Reading side-chain swaps in a minibinder against DNA polymerase III subunit chi

The target is the chi subunit of DNA polymerase III from a Gammaproteobacteria bacterium, possibly a single domain of it. The site is an exposed loop, acidic at one end and hydrophobic at the other, together with nearby helix and loop residues. Every structure here is a computer model, and every binding outcome is predicted from those models rather than measured.

Target sequence: MLQTKFLSAGSSQKEALKYTCEIVSKIFLKDNNYPDVDKIDIRCESANEAEELNELLWTYPEDVLLPHNLTHKNPENVFVEIGYPGSAFGENDKKMLLNLNPDLPNQISEYLYYYQLVIADNSKLRERVATTWQECKSMGLSPSFIDN

Starting binder, 77 residues: MERFEMRRNDDGTYDIIMIRDDGTSQTLTLDVTEIDDPDEIRELVREKAEEVLGDGDSPEVQFLVELVTTKIQKRRQ

Folding the sequences together gives this model.
Amino acid sequence: MLQTKFLSAGSSQKEALKYTCEIVSKIFLKDNNYPDVDKIDIRCESANEAEELNELLWTYPEDVLLPHNLTHKNPENVFVEIGYPGSAFGENDKKMLLNLNPDLPNQISEYLYYYQLVIADNSKLRERVATTWQECKSMGLSPSFIDN
Amino acid sequence: MERFEMRRNDDGTYDIIMIRDDGTSQTLTLDVTEIDDPDEIRELVREKAEEVLGDGDSPEVQFLVELVTTKIQKRRQ
């Protein structure tokens, strides 16, 4: 059963990227508040956003050594793989999807967990995410919202 | 996969903490206080990783070496 959550990720893209780095790091370190997975696929809205996130993970958070790379590099042995629409993520039997794109991805059935990040300061993005929330419910998922 | 944290100590050394699936950990201390050259930092990290993990040349170790080196360089800026 795919577990679905919507997470408040701040009020700007910059805040959302930092939040993303923080939560994937907590998951990597097996924080009890997050699922236990072997891999996270991060779906950005664009190639530029994916590159920015990939660069940020080299230095932030300061105290976590998180193996990561961009999907188009066909990485092996990474915990975080970063892509955008059109990317083909690597196979893994115990992975989660972390979606920075406000639109529902085409293929979510391969994941154990689907987390949707929500940026609160942009009404257009909120409308797109509200549509994605309704699509999740119409698919029979039971999304819950976590305000941080 | 083993999990890795890094902490900077008050004396300028760095601890790399390897956390195993059973929750046990092992700490490796890097003394880079007199090393400015990134290539020397990489070599020190590789040597320590080989001592602990038994393989200094695997892709996983190579990526860890780059992560540690990059974070140390960023902090010095």

The binder grips the loop with its first strand and second helix. On the strand, F4 and M6 make backbone hydrogen bonds with target L65 and D63, while R3 lies across target F28, L29 and K30. On the helix, L67 sits against target W58, L65 and L66, and K71 hydrogen-bonds to the loop's backbone. Each trial makes its swaps on the template, meaning the best design so far. Residues belong to the binder unless marked as the target's.

Trial 1 makes E5→K and R8→K, and predicted affinity is higher. Both positions are on the first strand. Residue 5 touches target L29 before and after, and residue 8 has no steady contact either way, so the contacts don't explain the gain. Removing a negative charge near target D63 may help. Both swaps enter the template.

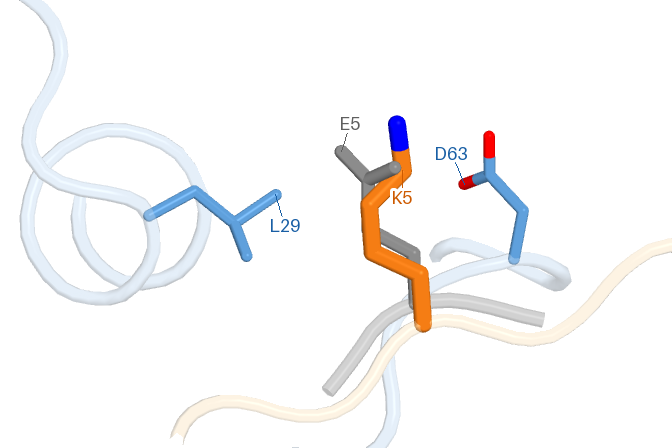
E5→K beside target L29 and D63, with the old side chain gray, the new one orange and target residues blue. Here and below, any dashes link polar atoms that lie close in one sampled model; a bond that most other predictions lack is treated as absent in the text.

Trial 2 combines M6→Q, T70→R and R75→L, which raises predicted affinity. On the strand, Q6 keeps the backbone bond to target D63 but loses methionine's contact with target L65. On the helix, R70 rests against target W58 as threonine did, and L75 trades a salt bridge with target E62 for contact with both T59 and E62 of the target. K71 also gains a hydrogen bond to the backbone of target W58. The helix may be seated better, though no single swap can take the credit. All three carry forward.

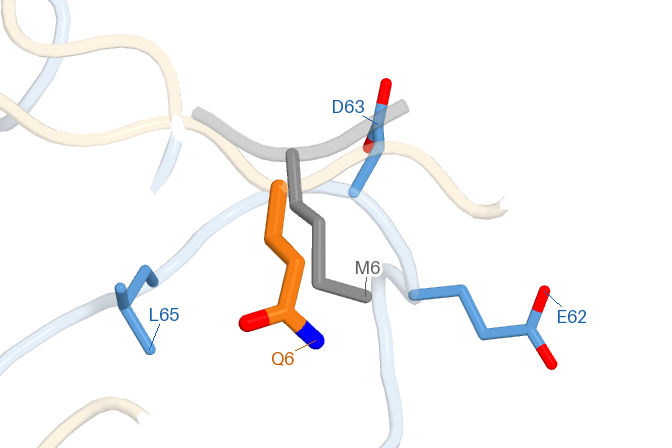
M6→Q with target E62, D63 and L65.

With F4→W, K5→Q and R70→Q in trial 3, predicted affinity is lower. Each new residue keeps its predecessor's partner: target L65 for W4, target L29 for Q5 and target W58 for Q70. The contacts give no clear cause. The bulkier ring or the loss of positive charge near an acidic loop could be responsible, and the template stays as it is.

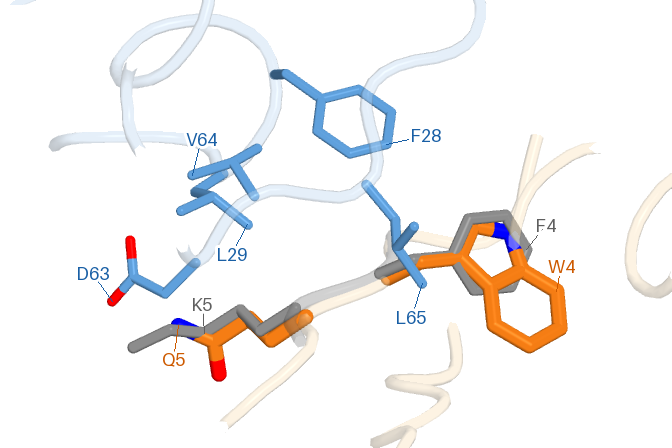
F4→W and K5→Q among target F28, L29, D63, V64 and L65.

Trial 4 pairs L67→M with K71→P, and predicted affinity is much lower. Both sit on the second helix. M67 loses leucine's contact with target W58. P71 still touches target W58 and L65, but lacks the amino group that lysine uses to bond to the backbone of target W58, P61, E62 and V64. Proline also tends to distort helices, making it a strong suspect. Neither swap is kept.

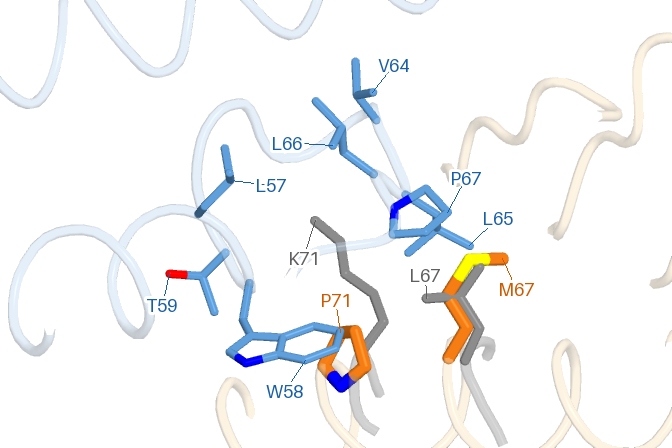
K71→P and L67→M near target W58, V64, L65 and P67.

Trial 5, L67→F with R70→P, gives far lower predicted affinity. F67 reaches target W58 and P67 but no longer target L65, while P70 stays against target W58. The ring may fit poorly where leucine sat, or proline may disturb the helix that carries both positions. The pair is dropped.

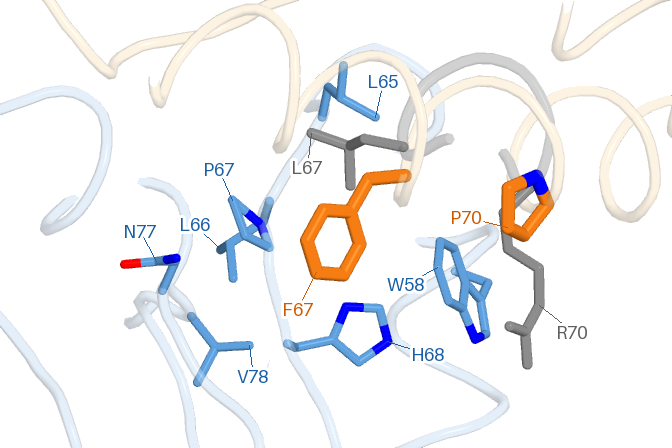
L67→F and R70→P facing target W58, L65, L66 and P67.

In trial 6, Q6→L and F63→Y lower the predicted affinity. L6 keeps the strand's backbone bond and adds contact with target L65. On the helix, Y63 retains target P67 but leaves target N77 for target W58 and V78. Elsewhere, L75 loses target T59. The added hydrophobic contact may come at the price of a shifted fit, and the template is unchanged.

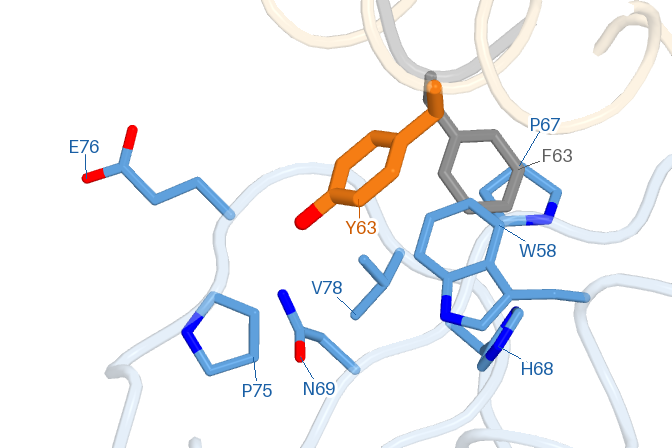
F63→Y near target W58, P67 and V78, with the old binder laid onto the new pose.

Trial 7 brings in R3→L and L67→Q, and predicted affinity falls steeply. L3 touches target F28 and K30 but loses arginine's hydrogen bond to the backbone of target F28. Q67 finds a hydrogen bond to the backbone of target H68 while giving up target L65. A polar amide probably suits this greasy spot poorly, even with a partner to bond to. Both swaps are discarded.

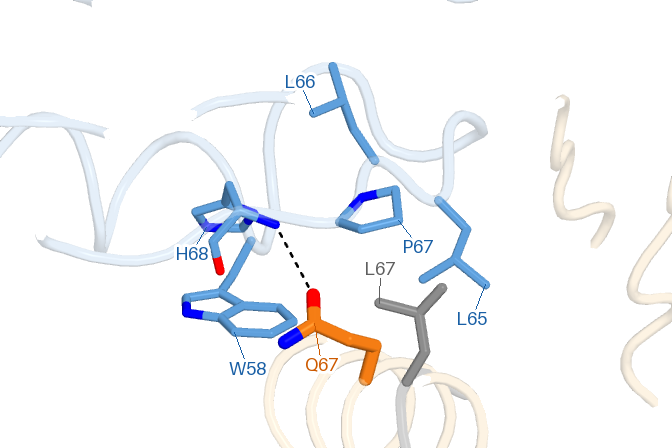
L67→Q amid target W58, L65, P67 and H68.

For trial 8 the swaps are M1→W and L75→Y, and predicted affinity comes out much lower. At the chain's tip, methionine lies against target P67, N77, V78 and F79, whereas tryptophan finds no steady contact. On the helix, Y75 bonds to the backbone of target E62 but loses target T59, and K71 loses its bond to target P61. Either large ring may be hard to accommodate, and neither is adopted.

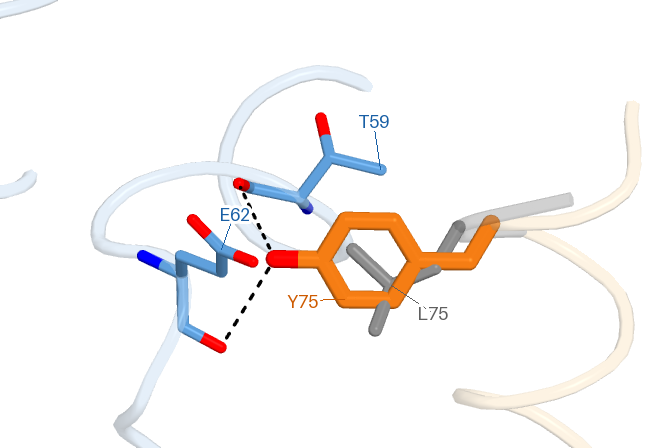
L75→Y next to target T59 and E62.

Trial 9 tests E2→Q and R70→K, leaving predicted affinity about the same. Strand residue 2 only grazes target F28 in either form. K70 leans on target W58 as arginine does, which is reasonable for another long, positive side chain beside an aromatic ring. The template keeps E2 and R70.

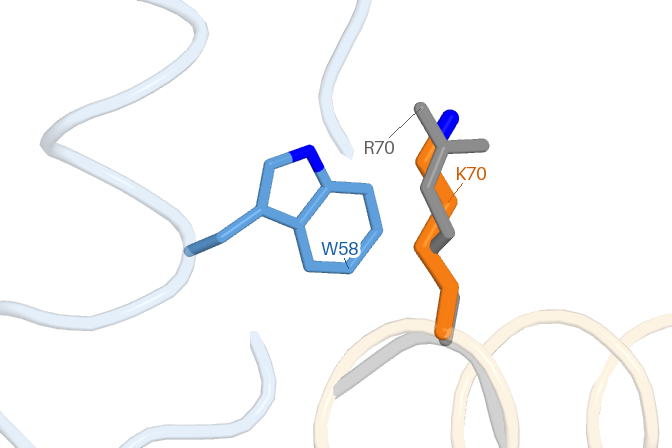
R70→K beside target W58.

Trial 10 joins R3→Y to L67→F, and predicted affinity is far lower. Y3 covers target F28, L29 and K30 without arginine's hydrogen bond. This time F67 keeps all of leucine's partners and adds target L66, while M1 loses target N77 and V78. Touching the same residues evidently doesn't guarantee an equally good fit. The template stands.

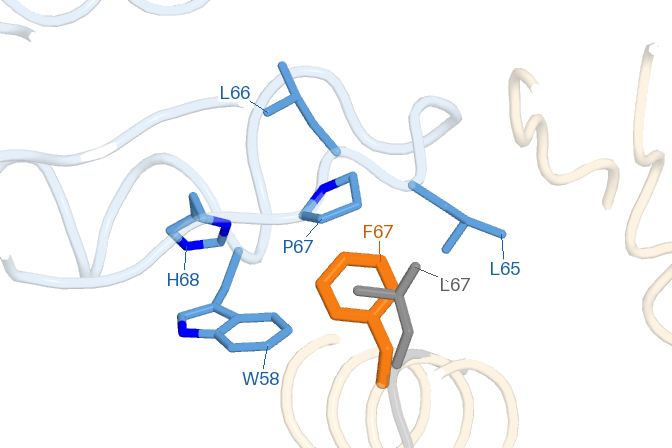
L67→F with target W58, L65, L66 and P67.

After R3→I and Q6→S in trial 11, predicted affinity is lower. Both are strand positions. I3 touches target L29 and K30 but loses both the contact and the hydrogen bond with target F28. S6 keeps the backbone pairing and adds a bond to the backbone of target E62. Removing the positive charge beside target K30 looks attractive, yet losing target F28 may matter more. Neither swap stays.

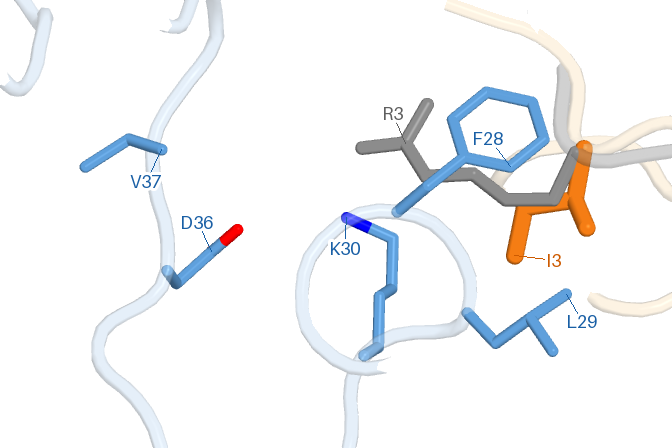
R3→I near target F28, L29 and K30.

Trial 12 makes R3→H and V68→S, with much lower predicted affinity as the result. In the template, R3 bonds to target F28 and helix residue V68 just brushes target L65. The variant cannot be placed reliably on the target, so there are no new contacts to interpret. Serine might weaken the binder's own hydrophobic packing, but that is a guess. The variant is set aside.

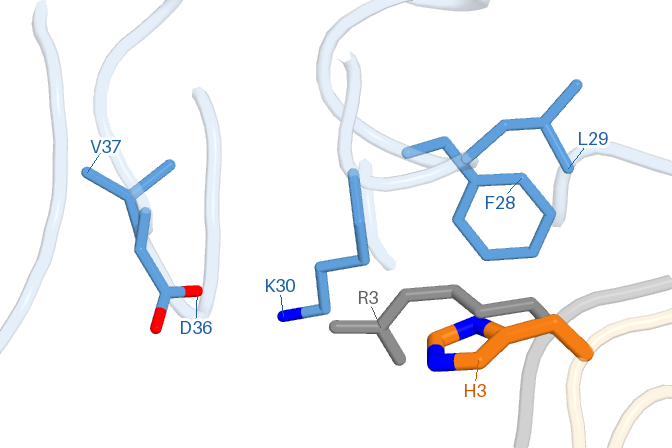
R3→H with target F28, L29 and K30.

Trial 13 makes K5→L and D21→A, and predicted affinity is higher. L5 keeps target L29 and also reaches target V64, a pair of hydrophobic side chains that should suit leucine. Loop residue 21 goes from skimming target K30 to having no steady contact. Along the strand, Q6 now touches target L65 and R7 forms a salt bridge with target D63, suggesting a snugger strand. Both swaps join the template.

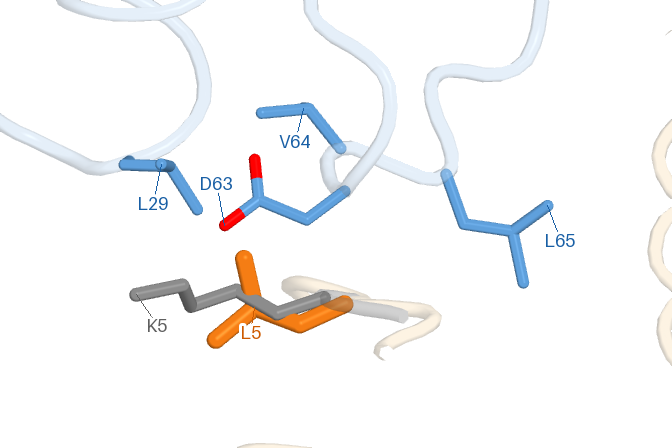
K5→L among target L29, D63, V64 and L65.

With L5→K, G56→A and F63→L in trial 14, predicted affinity is essentially unchanged. K5 loses target V64, and the R7 salt bridge goes too. Loop residue 56 has no steady contact in either form, and L63 keeps target P67 but not target N77. M1 picks up target F28, P67 and N77, which may compensate. Since lysine returns at no net cost, the previous gain can't safely be assigned to leucine alone. The template retains L5, G56 and F63.

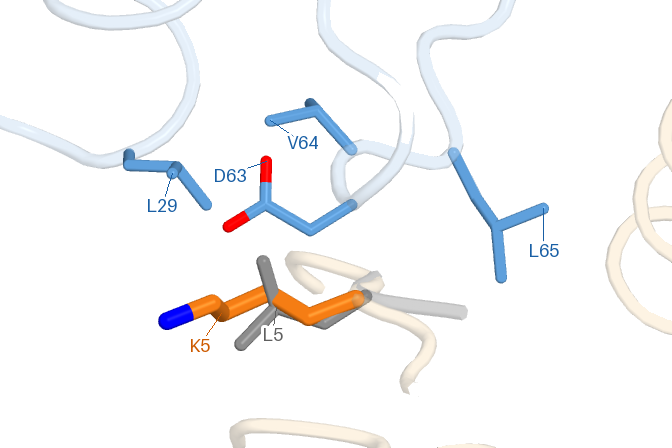
L5→K among target L29, D63, V64 and L65.

Trial 15 combines R3→K, L5→V and R70→D, and predicted affinity drops sharply. K3 loses target F28, and the shorter V5 makes only glancing contact where leucine spanned target L29 and V64. D70 still touches target W58, although aspartate is generally a poor helix former. A looser strand is a plausible contributor, and none of these swaps is kept.

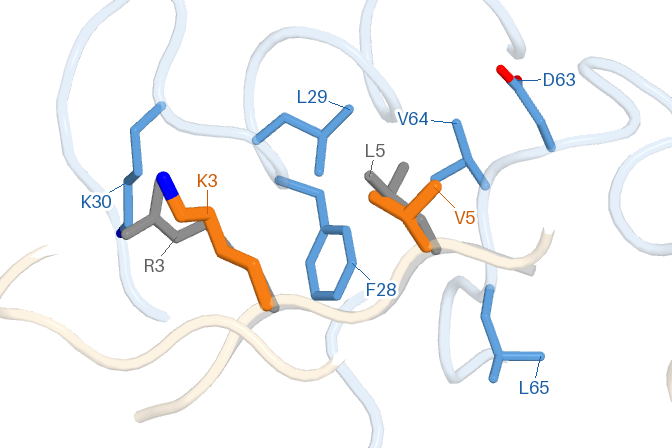
R3→K and L5→V facing target F28, L29, K30 and V64.

In trial 16, R3→N and L67→M give much lower predicted affinity. The short N3 hardly reaches target F28, L29 and K30, all of which arginine covers. M67 holds target W58 and P67 but loses target L65. Strand and helix both seem to lose grip, and the template stays.

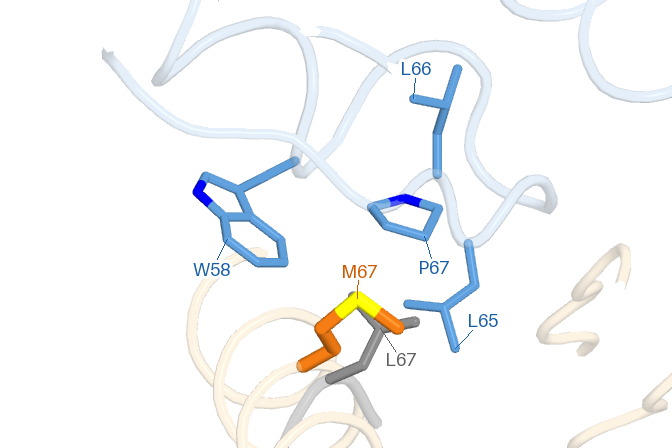
L67→M beside target W58, L65, L66 and P67.

Trial 17 tries E2→R, F63→I and R70→E, and predicted affinity is about level. R2 gives up the salt bridge that E2 makes with target K30 in this template. I63 keeps target N77 but loses target P67, while M1 gains target P67, N77 and V78. E70 still lies against target W58, which suggests that a positive charge is not essential there. These swaps are not carried forward.

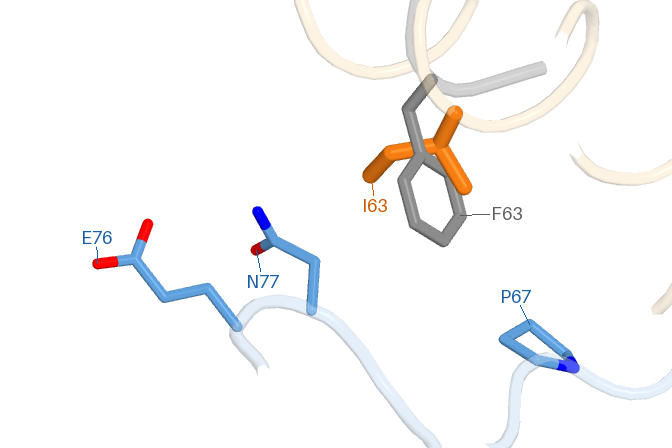
F63→I near target P67, E76 and N77.

The best design is the template from trial 13, with far higher predicted affinity than the starting binder. Its net changes are E5→L, M6→Q, R8→K, D21→A, T70→R and R75→L.

Final binder: MERFLQRKNDDGTYDIIMIRADGTSQTLTLDVTEIDDPDEIRELVREKAEEVLGDGDSPEVQFLVELVTRKIQKLRQ

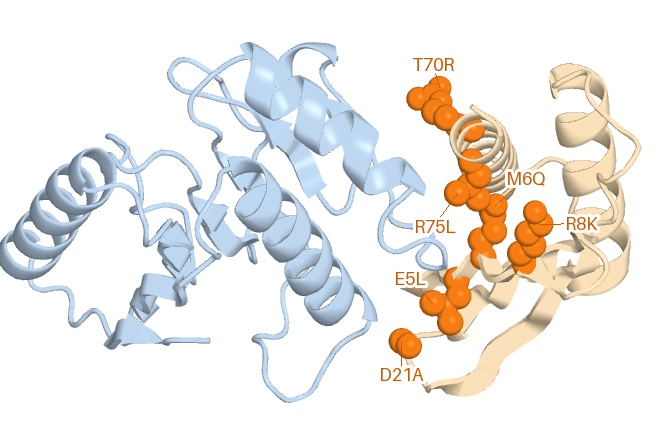
The whole final complex, with the target pale blue, the binder pale orange and side chains that differ from the start as orange spheres.

Against this target, the predictions favor a strand that pairs with the backbone of target L65 and D63 through binder positions 4 and 6. They favor a long arginine at position 3, lying over target F28, L29 and K30. In the best model, hydrophobic L5 spans target L29 and V64, while E2 and R7 meet opposite charges on target K30 and D63, though each of those contacts can be partly or wholly given up without a net loss.

On the helix, the predictions favor leucine at 67 against target W58, L65 and P67, and lysine at 71 to donate hydrogen bonds to the loop's backbone. K74 pairs with target E55, and L75 rests on target T59 and E62. Position 63 appears to accept phenylalanine, leucine or isoleucine, and position 70 long side chains of either charge. The changes to avoid are prolines in this helix, large rings at 1 and 75 together, and replacing R3 or L67. Every variant lacking either residue has lower predicted affinity, although each also carries another swap, so that advice rests on a repeated pattern rather than an isolated test.